# Design review: a minibinder against mouse ALKBH6

The target was the Fe2OG dioxygenase domain of the probable RNA/DNA demethylase ALKBH6 from Mus musculus.

Target sequence: PANHVLVNQYLPGEGIMPHEDGPLYYPTVSTISLGSHTVLDFYEPRQPDDDVPMEQPRPPQRPITSLLVEPRSLLVLRGTAYTRLLHGISATRVDELDATSLPPNATACKSALPGAHLVRGTRVSLTIRRVP

Starting binder, 71 residues: LELTFKDGTTYTLEDIEKMSGDEAMDLYIAFAMENAGKGLSDTQMIFLDAIVERIMEKDPNFLVFDDNGNN

Predicted complex (target, then binder):
Amino acid sequence: PANHVLVNQYLPGEGIMPHEDGPLYYPTVSTISLGSHTVLDFYEPRQPDDDVPMEQPRPPQRPITSLLVEPRSLLVLRGTAYTRLLHGISATRVDELDATSLPPNATACKSALPGAHLVRGTRVSLTIRRVP
Amino acid sequence: LELTFKDGTTYTLEDIEKMSGDEAMDLYIAFAMENAGKGLSDTQMIFLDAIVERIMEKDPNFLVFDDNGNN
């Protein structure tokens, strides 16, 4: 059955590989985060052309943007941001915020100071997806 | 139209429209935990929308990421 309410737990160092949820869902998802921050990375879908599968594998995708998700914060993904982009969470234990690459939402975040070292704790996410 | 929890507590849409940001956030959390792993009825989805909207009206620490491409 389609699962509209998802509760997930992430320990320090746990992540999720970049993925999409598919086009069958209505394009609005809300998530409340508890316990810890995380950094949610967004990626363009990978293009299969120009790959050279020689001894030089292509490097992993770099995210096109990232969001700092603080505890007790609401994230709403809508539209093609939800349906087109891949999203994931890196498997790291510490997030270092670089003054030149702060998340675009940094000014709304109390913890997003340049040079900050944000140690990941246990995070619980409460995600609700719509199904048409 | 009412949202009802297992303990008998009920809310109307008007109740939600009067909540503080903290109250609306607490309600989202309770709603999600009570319904973890389940699908939601049309009525429950109406209430979820109202709760989310109230959080966005009252709580400055929220994010909406849409399809403008670069954030």
């Amino acid at each position: 059955p389609a699962n509209h309410v998802l509760v997930n737990q992430y320990l320090p160092g746990e992540g999720i590989m970049p993925h999409e949820d598919g086009p069958l869902y209505y394009p609005t998802v809300s998530t409340i985060s508890l316990g810890s921050h995380t950094v949610l990375d967004f990626y363009e879908p990978r293009q299969p052309d120009d790959d050279v599968p020689m001894e030089q594998p292509r490097p992993p995708q770099r995210p096109i943007t990232s969001l700092l998700v603080e505890p007790r914060s609401l994230l709403v993904l809508r539209g093609t941001a939800y349906t087109r982009l891949l999203h994931g969470i890196s498997a790291t234990r510490v997030d270092e915020l670089d003054a030149t690459s702060l998340p675009p939402n940094a000014t709304a975040c109390k913890s997003a100071l340049p040079g900050a070292h944000l140690v990941r704790g246990t995070r619980v996410s409460l995600t609700i997806r719509r199904v048409p | 139209l009412e949202l009802t929890f297992k303990d008998g507590t009920t809310y109307t849409l008007e109740d939600i429209e009067k909540m503080s940001g903290d109250e609306a956030m607490d309600l989202y959390i309770a709603f999600a935990m009570e319904n973890a792993g389940k699908g939601l009825s049309d009525t429950q989805m109406i209430f979820l929308d109202a709760i989310v909207e109230r959080i966005m009206e009252k709580d400055p620490n929220f994010l909406v990421f849409d399809d403008n491409g670069n954030n």

All structures, and all verdicts on whether a swap strengthened, weakened or preserved binding, were computed rather than measured.

## Round 1

Three binder swaps, F to W at position 31, A to G at position 32 and D to V at position 49, sent predicted affinity down from the starting design, which remained the reference. In helix 2, W31 left target I128 for V5, and G32 only grazed target L126, where alanine had packed. In helix 3, V49 lost the salt bridge to target R130. Any of these losses, or glycine's tendency to loosen helices, could have contributed.

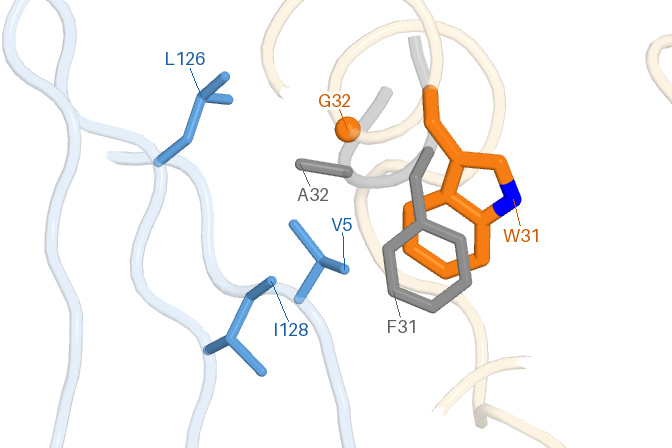
A to G at position 32 and F to W at position 31, with old side chains gray, new ones orange, and target V5, L126 and I128 blue. The close-ups each come from a single predicted structure, whose polar contacts are dashed; the text goes by what most predictions agree on, which may be fewer bonds.

## Round 2

The binder with N to Q at position 61 and F to W at position 62 was predicted to match the reference, which stayed in place. Loop residue Q61 traded a hydrogen bond with target E70 for one with the target's A108 backbone, while W62 still leaned on target L74. The exchanges may have balanced out.

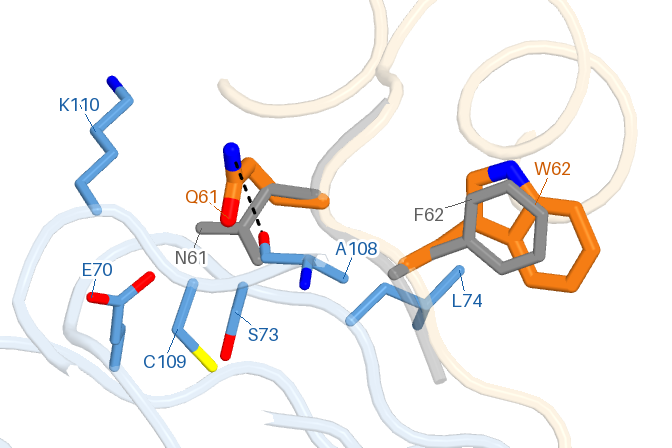
N to Q at position 61 and F to W at position 62, with target E70, L74, A108 and K110.

## Round 3

After D to G at position 26, K to F at position 38 and N to T at position 71, predicted binding appeared unchanged, and none was kept. G26 gave up a salt bridge to target R72, though binder D22 retained its own. F38 still bonded to target V5 through the backbone, which needs no particular side chain, and terminal T71 made no lasting contact.

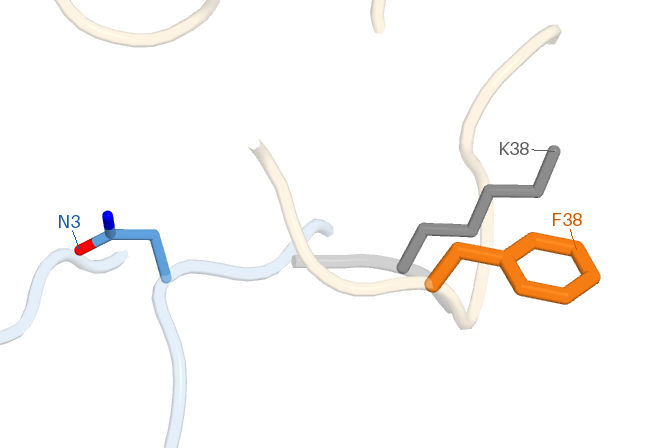
K to F at position 38, with target N3.

## Round 4

Comparing D to W at position 49, D to L at position 66 and D to I at position 67 with the reference gave the reference the predicted advantage. W49 rested on target T28 and S30 instead of pairing with R130. In the binder's tail, L66 stayed against target R78, and I67 moved from target T80 to A81. As in round 1, the lost salt bridge was a plausible cause, but it was not tested alone.

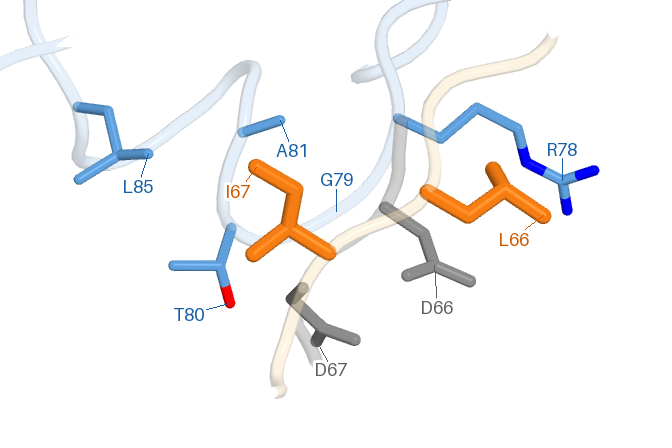
D to L at position 66 and D to I at position 67, with target R78, T80 and A81.

## Round 5

With Y to F at position 28, G to A at position 39 and F to E at position 65, modelled engagement of the target held about level, and the reference stood. Lacking a hydroxyl, F28 lost hydrogen bonds to target S30 and L126 but still covered I32 and I128. Binder A39 remained peripheral. In strand 3, E65 shed most of the ring's hydrophobic contacts, keeping target A81 and a backbone bond to V76. The contacts did not explain why these losses cost so little.

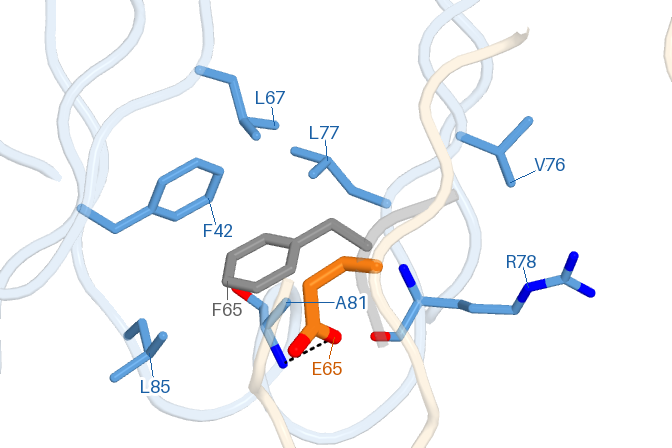
F to E at position 65, with target F42, L67, V76, L77 and A81.

## Round 6

Swapping F to Y at position 62 left predicted affinity flat and was not adopted. Either ring lay against target L74, and the added hydroxyl found no target partner.

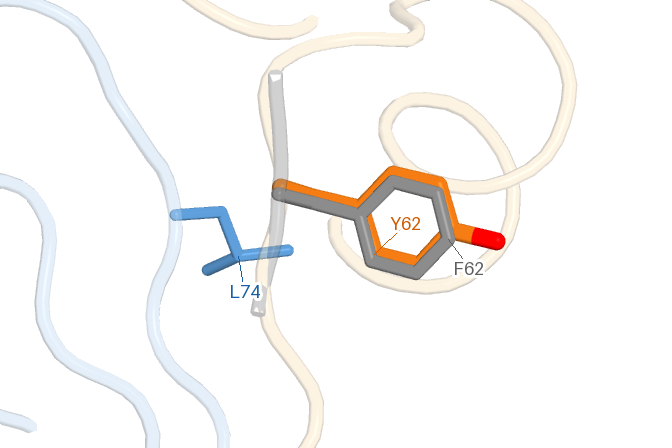
F to Y at position 62, with target L74.

## Round 7

The binder with F to S at position 62 was predicted to outbind the reference, and replaced it. Serine, just ahead of strand 3, still touched target L74, and binder D67 gained a contact with target L85. Since F, W and Y had fared alike, a small side chain may have let the strand settle more comfortably.

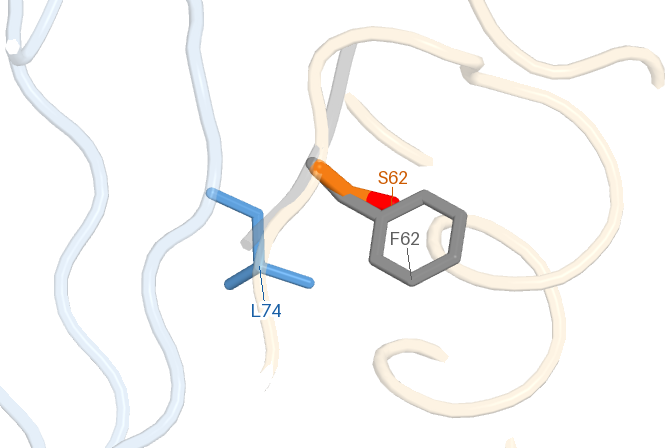
F to S at position 62, with target L74.

## Round 8

After A to L at position 32 and S to D at position 62, predicted binding appeared reduced, so both were dropped. L32 reached target V5, I32 and I128 as well as L126, and D62 added a hydrogen bond to the target's L74 backbone. However, binder Y28 lost its bonds to the target backbone at S30 and L126. Crowding by the branched leucine, or a charge beside hydrophobic target L74, might have outweighed the gains.

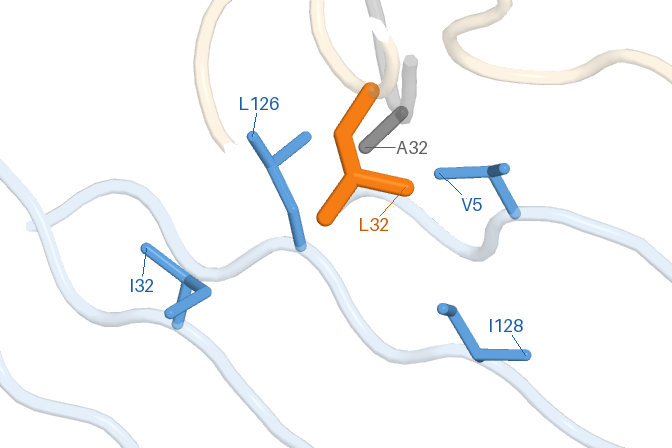
A to L at position 32, with target V5, I32, L126 and I128.

## Round 9

Set against the reference, G to Q at position 37 with M to D at position 45 produced a predicted tie and was not retained. Loop residue Q37 preserved the backbone bond to target V5. In helix 3, methionine had lain against target N3 and R130, whereas aspartate only brushed R130, forming no salt bridge despite its complementary charge.

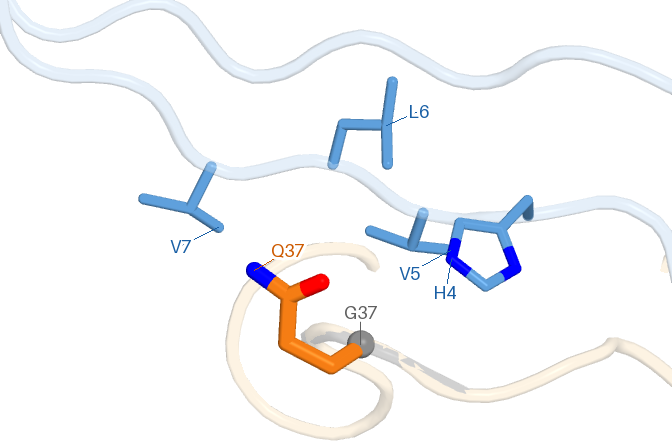
G to Q at position 37, with target H4, V5, L6 and V7.

## Round 10

With F to L at position 65, computed engagement of the target was essentially unchanged, and F65 stayed. Leucine kept the backbone bonds to target V76 and R78 and still sat among target F42, L67 and L77. This hydrophobic patch apparently did not require an aromatic ring.

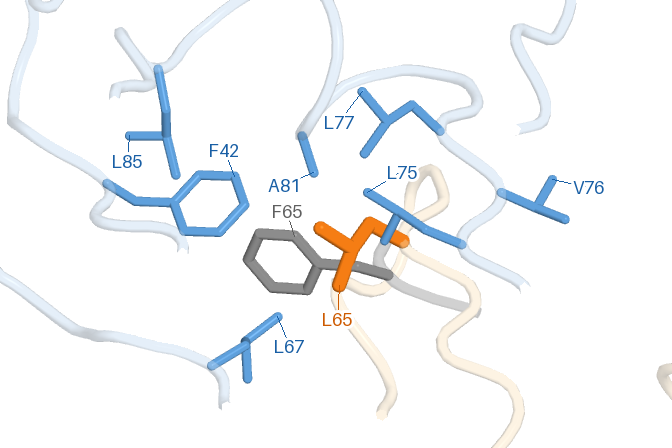
F to L at position 65, with target F42, L67, V76 and L77.

## Round 11

Swapping I to F at position 29 and V to D at position 64 sent predicted affinity far down, and the variant was discarded. The binder shifted on the target. Position 29 left target L34 and L126 for a patch including S30, I128 and R130, while position 64 left target R78 for V5, L6 and V7. Extra bulk in helix 2 or a charge in strand 3 may have upset the original fit.

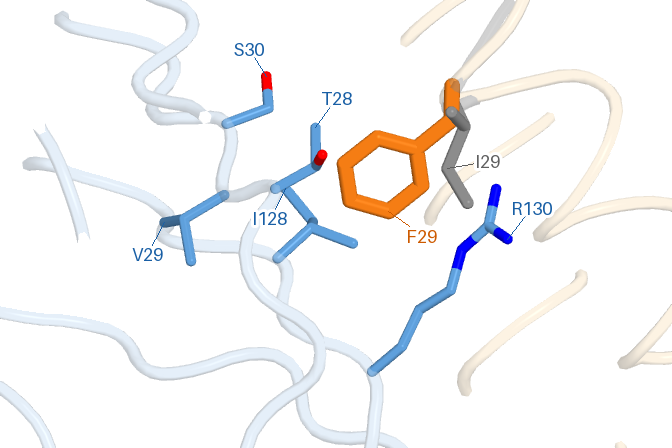
I to F at position 29, with the old binder overlaid on the new pose beside target T28, S30, I128 and R130.

## Round 12

The binder with L to P at position 63 was predicted to underperform the reference and was set aside. P63 kept its contact with target L75 and backbone bond to V76, but lost the bond to target L74 and the packing against L67 and N105. Proline has no amide hydrogen to donate, so it probably weakened the pairing between binder and target strands.

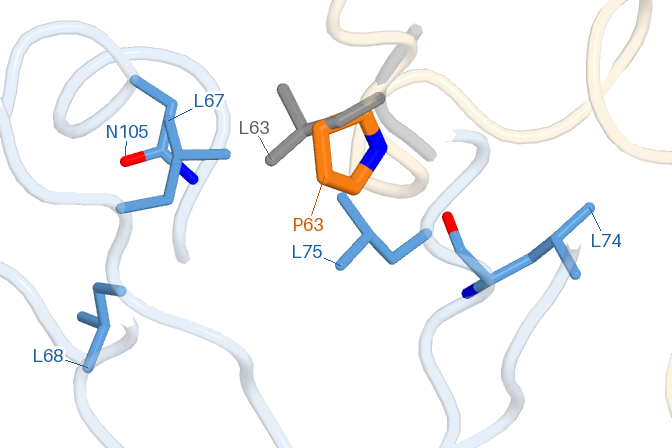
L to P at position 63, with target L67, L74, L75 and N105.

## Round 13

After K to E at position 38 and F to L at position 65, predicted binding seemed unaltered, and the reference held. The charge reversal spared the backbone bond to target V5. L65 again maintained strand pairing and hydrophobic packing, this time also reaching target Y82.

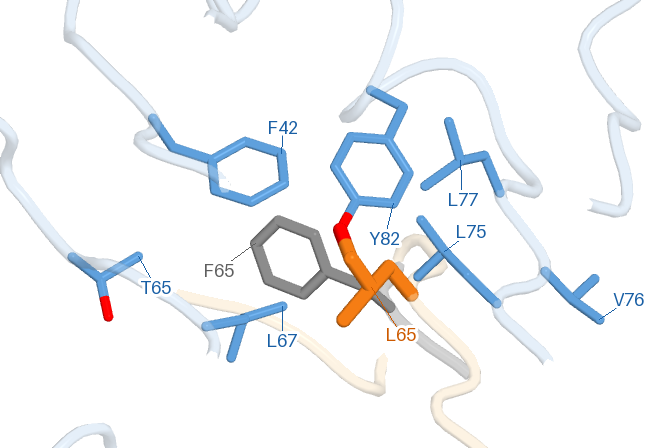
F to L at position 65, with target F42, L67, L77 and Y82.

## Round 14

Comparing M to F at position 33 and L to Y at position 63 with the reference gave the variant the predicted advantage, and both swaps were carried forward. Where methionine had touched target L126, F33 also covered V7 and L34, and binder A36 joined it against target V7. Y63 reproduced leucine's contacts, including the backbone bonds. The wider hydrophobic coverage suggested F33 as the contributor, but neither swap was isolated.

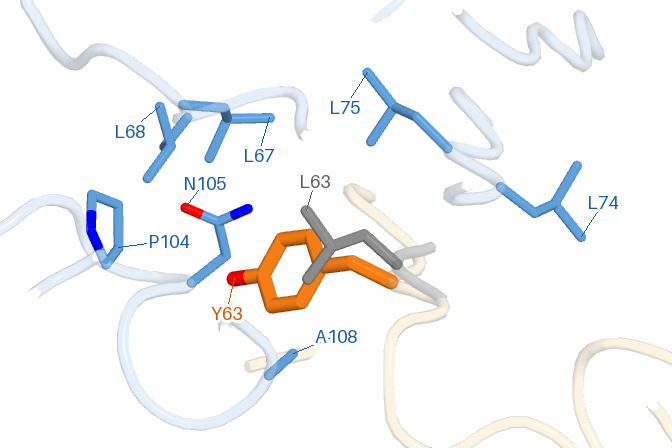
L to Y at position 63, with target L67, L74, L75 and N105.

## Round 15

With S to A at position 62 and F to L at position 65, modelled engagement persisted at about the same level, and neither was kept. A62 touched target L74 as serine had, suggesting that small size mattered more than the hydroxyl. L65 retained its backbone bonds, though its packing narrowed to target F42 and L77.

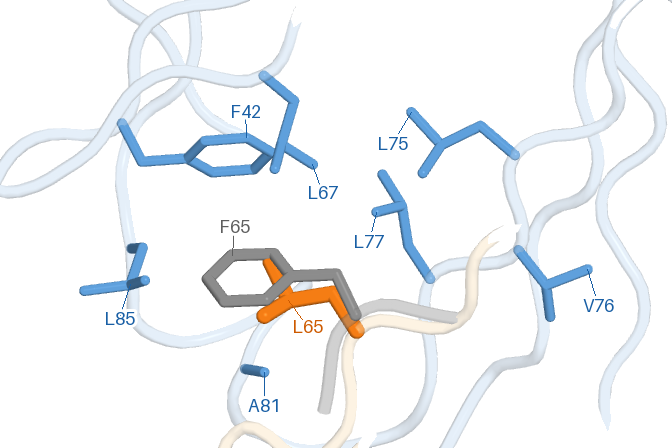
F to L at position 65, with target F42, V76 and L77.

## Round 16

Swapping M to I at position 25, A to M at position 32 and V to L at position 64 moved predicted affinity up, making this variant the reference. I25 kept target R72 but released I32 and S73. M32 extended from target L126 to V5, T127 and I128, and L64 added target V76 to R78. Binder Y28 and F31 withdrew from target I128, but Y28 kept the hydrogen bonds to the target backbone that round 8 had lost. Flexible methionine may have fitted better than leucine, although the gain belonged to the three swaps jointly.

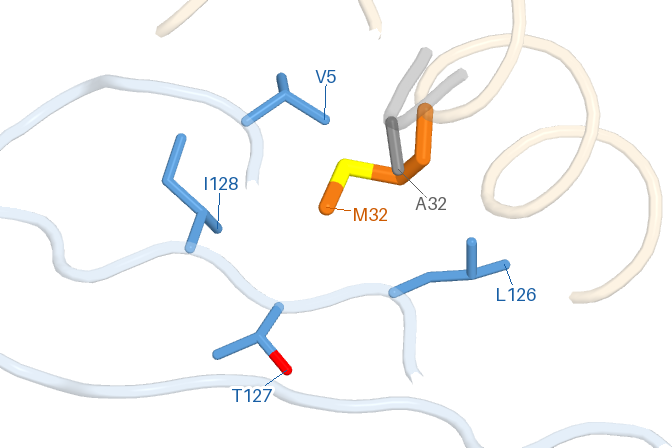
A to M at position 32, with target V5, L126, T127 and I128.

## The final design and what the target favored

The round 16 variant was the best overall, with a confidently modelled interface and far better predicted binding than the start. It carried the substituted residues I25, M32, F33, S62, Y63 and L64.

Final sequence: LELTFKDGTTYTLEDIEKMSGDEAIDLYIAFMFENAGKGLSDTQMIFLDAIVERIMEKDPNSYLFDDNGNN

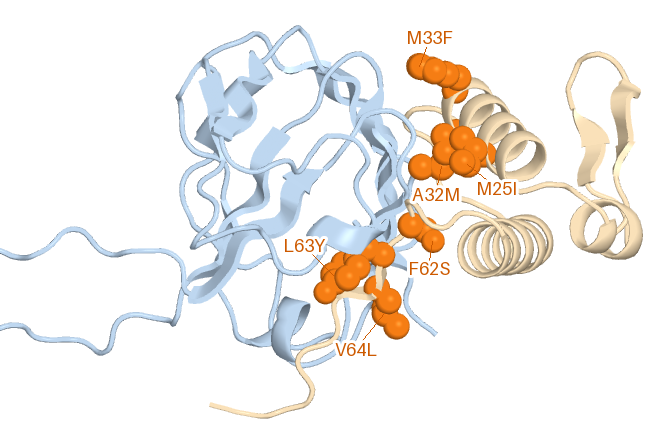
The whole final complex, with the target pale blue, the binder pale orange and side chains that differ from the start as orange spheres.

The predictions favored a hydrophobic face on helix 2, with Y28, I29, M32 and F33 gathered around target L126 and reaching target V5, V7, I32, L34 and I128. The following loop held target N3 and V5 by backbone bonds and tolerated swaps at positions 37 to 39. Binder D22 and D26 paired with target R72, and binder D49 with target R130. D26 seemed dispensable, whereas D49 looked worth keeping, since both variants lacking it fell behind.

Along target L74 to R78, the predictions favored an intact paired strand: a small neutral residue at binder position 62, Y or L at 63, and L or V at 64. Position 65 accepted F or L, and even E in one combination.

The clearest choices to avoid were proline at position 63 and aromatic bulk at 62. On evidence from combined swaps only, the predictions also disfavored G or L at 32, D at 62, hydrophobic replacements at 66 and 67, and above all F at 29 together with D at 64.